# Side-chain replacements in a minibinder against a phage DUF559 protein

The target was a DUF559 domain-containing protein from an uncultured Caudovirales phage.

Target sequence: MKHDYSAAVRLACRALQIPEPTAEYVFALPRKFRADFCWIPQQIILEIEGGTWIQGRHSRGESDHEKYNLAASLGYRVFRTTPQKVGNLALYHLIKGLL

Starting binder sequence: MREILEFLIRAVEDVIEELDDIERRSDVDDDDRDDIYEQARIIFQILSDANQELSEELAKSGKADDEERRLLRRLRSLIERLGEKLARR

Predicted complex (target, then binder):
Amino acid sequence: MKHDYSAAVRLACRALQIPEPTAEYVFALPRKFRADFCWIPQQIILEIEGGTWIQGRHSRGESDHEKYNLAASLGYRVFRTTPQKVGNLALYHLIKGLL
Amino acid sequence: MREILEFLIRAVEDVIEELDDIERRSDVDDDDRDDIYEQARIIFQILSDANQELSEELAKSGKADDEERRLLRRLRSLIERLGEKLARR
């Protein structure tokens, strides 16, 4: 079953009065790298690691290292969390400070 | 502050309604039920922390009107009900 954390992320954003990010944002075309969530104007990415099919992520033919290095080279700031921590408001307080 | 509290209250009510619905249905498989409960636990964490932060903010400001206090109490009560439902699973 695919886990969709959009509702939780949106709720946390609304609770802290920060803009809601774009889900499933594709960046770095034509490479088709996909960020779980992105605040596009600020180039902030939020990735929920371990919350997807772990086998599927490893089987996509690309590494997380390549994706994150390219994101960094393009000026993105990447925040990484887990399903167990995606509801922790401390994460969103850190992001709020960059918006 | 009123808009945020009303939004959070609606969010808790929606989760409680979803859990009540899947508890009444016999056609929801165990994996789907587990997924719904896991999502509800994440939302419960967000709501609990947000309620605490908003309560502390209003106490510090000293500016909360009676309606904001009422909405905070309702939010806390709903979060407690959600927590009780989650504990039974």

All structures were computed, and the binding outcomes were predicted from them rather than measured.

## The surface around target Leu11

With I4Q+I46K+L47M, the binder was predicted to bind far worse than the starting design, the first baseline. Binder Ile4 had rested against target Gln17, Leu47 against Leu11, and Ile46 among Ala8, Leu11, Ala12 and Gly87. The variant could not be placed reliably on the target. A charged lysine in that largely nonpolar hollow was a plausible cause, although the replacements were not separated.

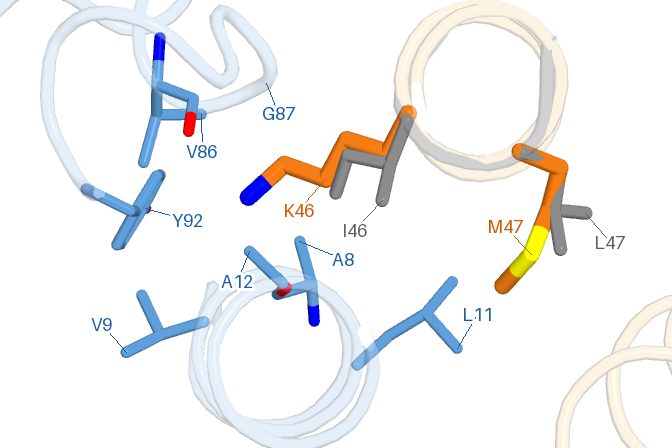
I46K and L47M near target Ala8, Leu11, Ala12 and Gly87, with the variant laid onto the earlier pose (old side chains gray, new ones orange, target residues blue). Each close-up shows one of several predicted models, with close polar atoms joined by dashes; the text goes by what most predictions agree on, which may be fewer bonds.

L47N was examined next, and it sharply diminished predicted binding. On the binder's second helix, Asn47 kept no consistent contact with the target, where leucine had met Leu11. A polar amide was probably a poor partner for that hydrocarbon side chain.

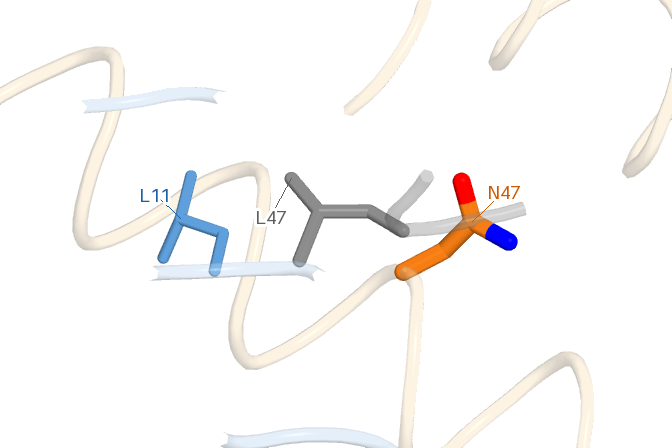
L47N beside target Leu11.

## The edge from target Gly87 to His93

The predicted effect of D49Q was favorable. Binder Asp49 had only leaned against target Leu89, whereas Gln49 hydrogen-bonded to the backbone of Gly87 and Leu89 and lay against Asn88 and Leu89. Glutamine reaches further than aspartate and can donate as well as accept hydrogen bonds, which likely suited this exposed backbone. The variant became the baseline.

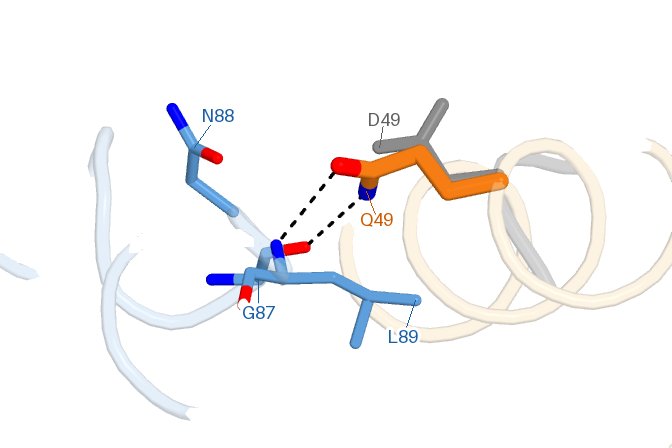
D49Q with target Gly87, Asn88 and Leu89.

In predicted binding, E53R was a step backward from the baseline. Binder Glu53 had lain against target His93 and hydrogen-bonded to it. Arg53 also bonded to His93 and reached Leu16, so the contacts alone did not explain the loss.

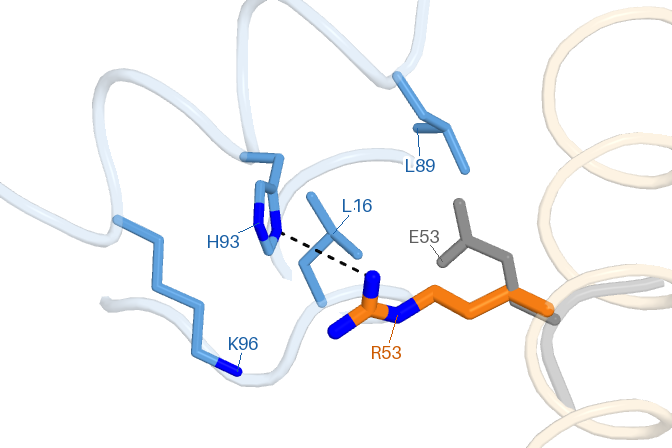
E53R among target Leu16, Leu89, His93 and Lys96.

## The target's N-terminal segment and first helix

With F7D+Q39D+L47V, the binder was predicted to bind better. On its first helix, Phe7 had covered target Leu11 and Arg14, and Asp7 instead formed a salt bridge with Arg14. On its second, Gln39 had only brushed target Asp4 and Tyr5, whereas Asp39 met His3 and hydrogen-bonded to it.

Val47 retained little contact with target Leu11, but binder Leu8 and Ala11 now met that residue, and Ile4 reached target Ala15. The smaller side chains may have let the first helix settle closer, though no single replacement could be credited. All three joined D49Q in the baseline.

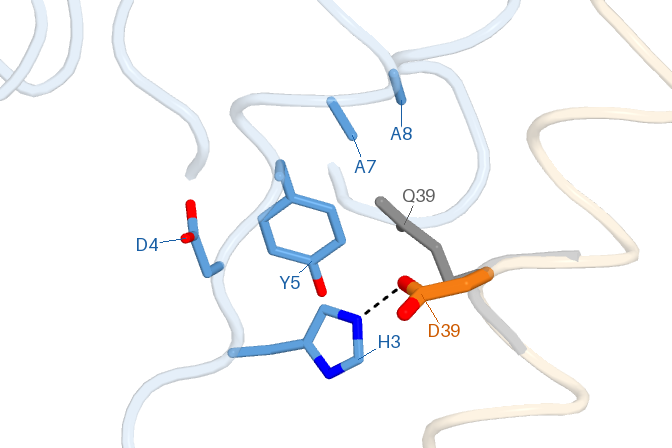
Q39D with target His3, Asp4, Tyr5, Ala7 and Ala8.

E38L left predicted binding essentially unaffected. Binder Glu38 had grazed target Tyr5 and Pro83, while Leu38 sat against His3 and Pro83. Binder Asp35 gained a hydrogen bond to His3 and Gln45 gained one to the Gln84 backbone, but Arg41 lost its bond to the Pro83 backbone. These changes may have offset one another, and the baseline was kept.

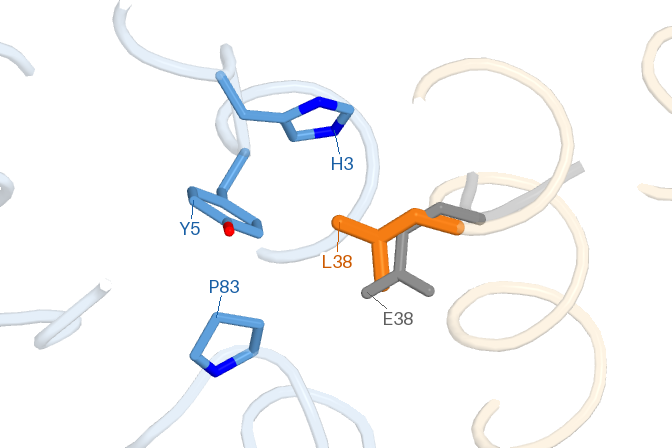
E38L near target His3, Tyr5 and Pro83.

The modelled effect of E38I was neutral. Ile38 contacted target His3, and binder Asp35 again gained a bond to His3 while Arg41 lost its bond to Pro83. Contact with target Ala8 passed from binder Ile43 to Ile42. A nonpolar side chain at position 38 thus appeared to offer no net benefit, and glutamate stayed.

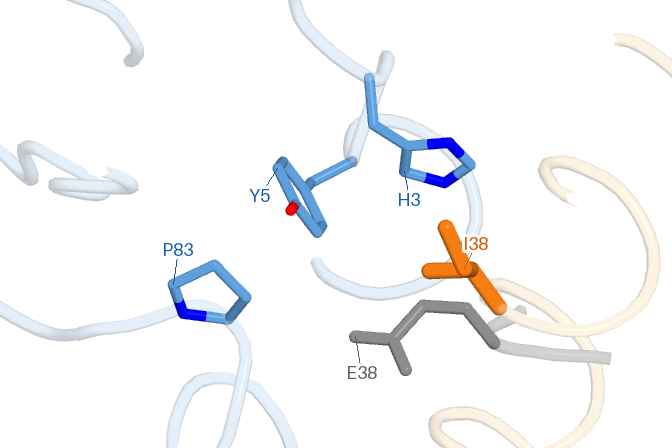
E38I near target His3, Tyr5 and Pro83.

## Contacts near target Ala15, Gly87 and Leu89

In predicted binding, I4L+Q49E+E53L fell behind the baseline. Binder Leu4 kept the contact with target Ala15 but lost Gln17. Glu49 still bonded to the Leu89 backbone but gave up the Gly87 bond and the Asn88 contact, consistent with a carboxylate's inability to donate hydrogen bonds. Leu53 could not bond to His93 and only skimmed it, Leu16 and Leu89. Any of these losses could have contributed.

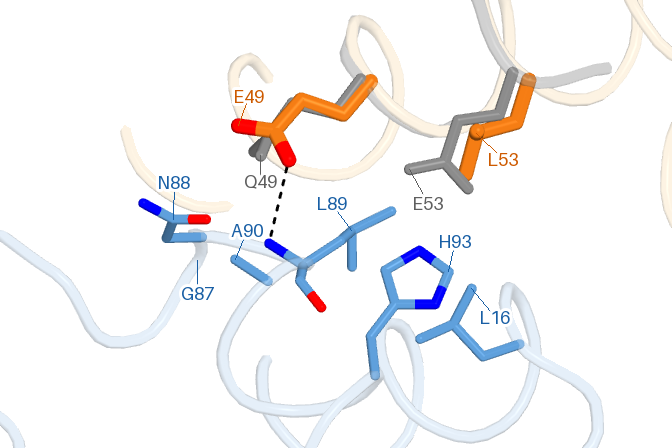
Q49E and E53L with target Leu16, Gly87, Asn88, Leu89 and His93.

With D7M+D39H+A50V, the binder was expected to bind about equally well. Met7 traded the salt bridge for contacts with target Leu11, Arg14 and Ala15. His39 lost the bond to target His3 and lay loosely near Ala7 and Ala8. Val50 fitted against Ala15 and Leu89, which alanine had hardly reached, while binder Ile4 lost Ala15. Added nonpolar contact may have compensated for the lost polar pairs. The baseline was unchanged.

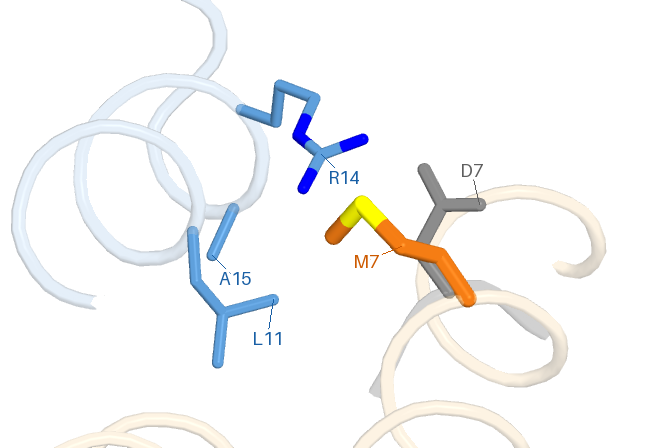
D7M with target Leu11, Arg14 and Ala15.

I42F+Q49Y+E53D greatly diminished predicted binding. Binder Ile42 had fitted against target Tyr5 and Val86, Gln49 had bonded to the backbone of Gly87 and Leu89, and Glu53 to His93. No dependable binding arrangement emerged for the variant. The rings may have been too bulky or the aspartate too short, but the cause remained unresolved.

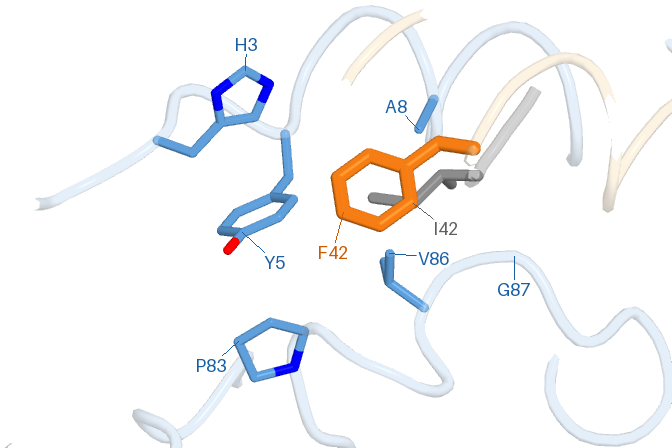
I42F near target His3, Tyr5, Ala8, Pro83, Val86 and Gly87.

The computed effect of I4V+Q49K+A50M was strongly detrimental. Binder Val4 kept target Ala15 but not Gln17, and Lys49 made no lasting contact in place of glutamine's backbone bonds. Met50 reached Leu11 and Ala12, where alanine had lightly touched Ala15 and Leu89, and binder Ile43 lost Ala8. Losing the Gln49 bonds plausibly mattered, although that replacement was not tested alone.

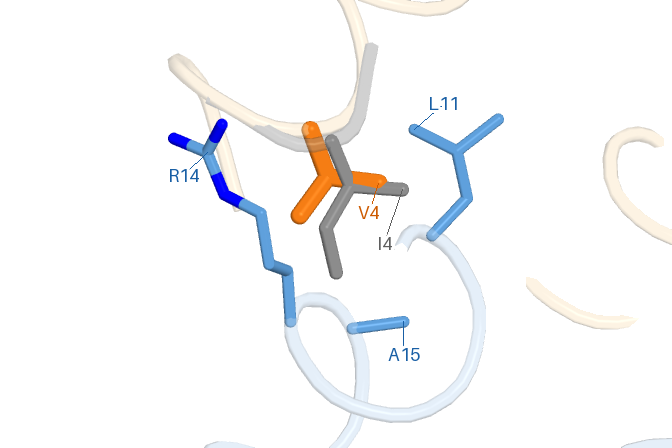
I4V near target Leu11, Arg14 and Ala15, with the old binder laid onto the new pose.

## The helical face from target Ala8 to Gln17

In predicted binding, D7K was a large step backward. It put a positive charge where binder Asp7 had paired with target Arg14, and the complex could no longer be modelled with confidence. Because designs with uncharged phenylalanine or methionine here had kept their interface, repulsion was a likelier explanation than loss of the salt bridge alone.

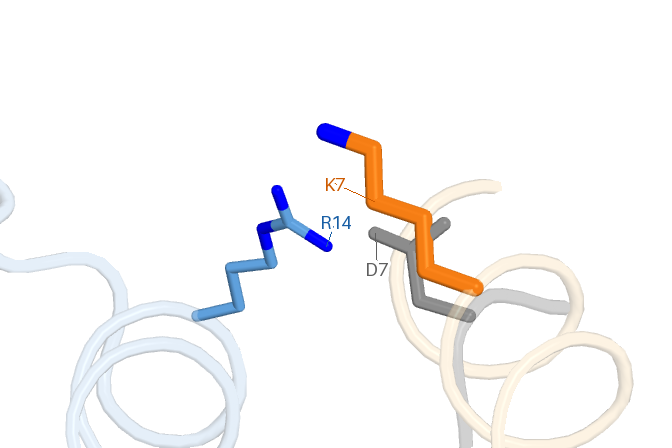
D7K beside target Arg14.

With V47F, the binder was predicted to bind far worse. Binder Val47 had made only slight contact with target Leu11, yet phenylalanine left the placement of the whole binder uncertain. Leucine and valine had both been accommodated, suggesting room for an aliphatic side chain but not a rigid ring.

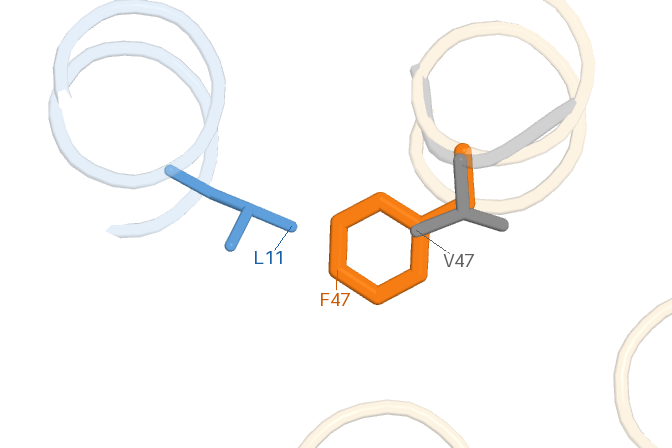
V47F beside target Leu11, with the variant laid onto the earlier pose.

I4M markedly diminished predicted binding. Binder Ile4 had rested against target Ala15 and Gln17, whereas Met4 met Leu16, Leu89 and His93 in a different overall binding arrangement. The branched, less flexible isoleucine may have helped locate the first helix, though the contacts did not show why the binder moved.

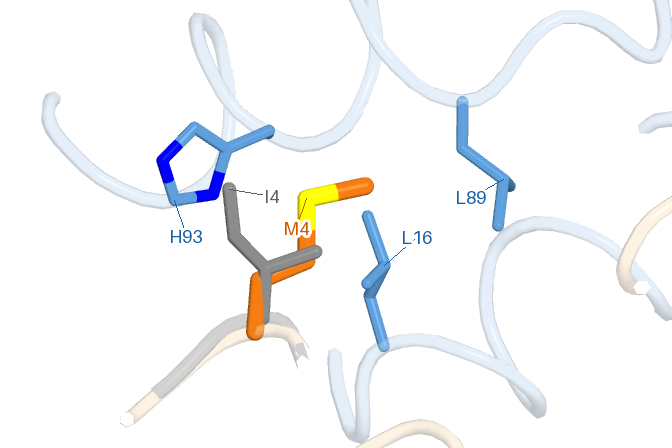
I4M with target Leu16, Leu89 and His93, with the old binder laid onto the new pose.

The predicted effect of I43Y was severely detrimental. Binder Ile43 had nestled against target Ala8 and Leu11, and the variant yielded no trustworthy model of the complex. A large ring with a polar hydroxyl probably did not fit this close, nonpolar junction.

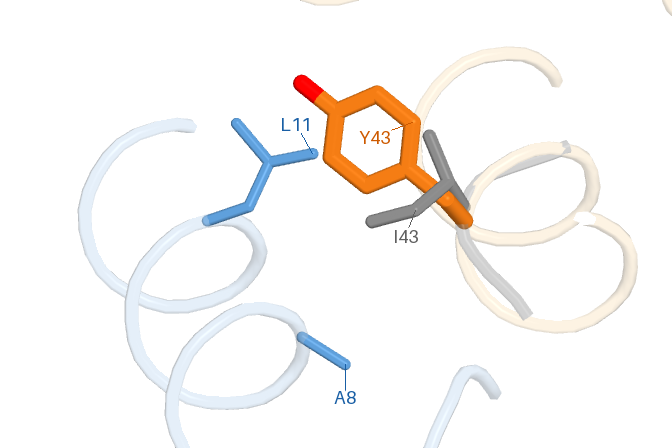
I43Y near target Ala8 and Leu11, with the variant laid onto the earlier pose.

## The rim along the binder's second helix

In predicted binding, E38Q+Q45R+E53Q fell far below the baseline. Binder Gln38 grazed target Trp53 instead of Tyr5 and Pro83, and Arg45 gave up glutamine's contact with Gly87 for a faint one with Gln84. Binder Gln53 lost the His93 bond and only brushed Leu89. Binder Arg41 also lost its Pro83 bond, and Gln49 its Asn88 contact. All three replacements made the binder more positive, which may have been unfavorable, but their effects could not be separated.

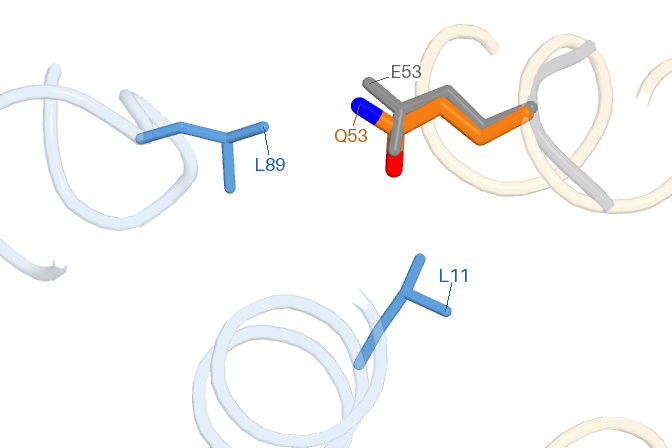
E53Q with target Leu11 and Leu89, with the old binder laid onto the new pose.

## The interface as a whole

The best design carried F7D+Q39D+L47V+D49Q. It was predicted to bind better than the starting design, and its interface was modelled with confidence.

Final binder sequence: MREILEDLIRAVEDVIEELDDIERRSDVDDDDRDDIYEDARIIFQIVSQANQELSEELAKSGKADDEERRLLRRLRSLIERLGEKLARR

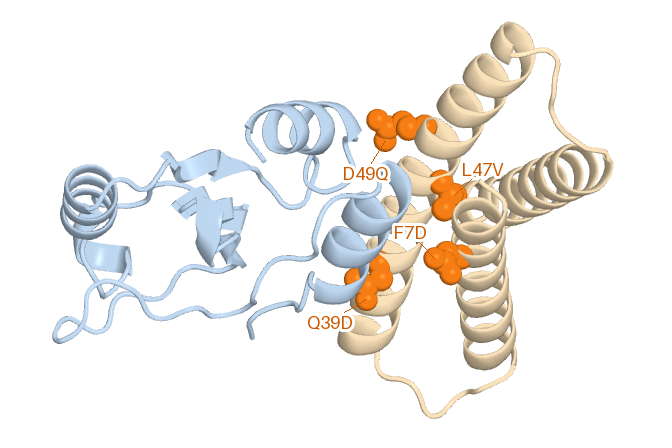
The final complex, with the target pale blue, the binder pale orange and the side chains that differ from the start as orange spheres.

The predictions favored a compact aliphatic core. Binder Ile42, Ile43 and Ile46 covered target Tyr5, Ala8, Leu11, Ala12, Val86 and Gly87, while binder Leu8, Ala11 and Val47 bordered Leu11. Isoleucine was preferred at position 4, against target Ala15 and Gln17.

Around this core, the clearest single gain came from Gln49, whose amide bonded to the backbone of target Gly87 and Leu89. The best design also paired Glu53 with target His93, Asp7 with Arg14 and Asp39 with His3, although the last two pairs could be given up together in a variant with more nonpolar contact. Position 38 accepted glutamate, leucine or isoleucine about equally.

The predictions disfavored positive charge at binder positions 7 and 53, tyrosine at 43, phenylalanine or asparagine at 47, and methionine at 4. Lysine at 46, phenylalanine at 42, arginine at 45 and replacements of Gln49 also accompanied losses, but were tested only in combination.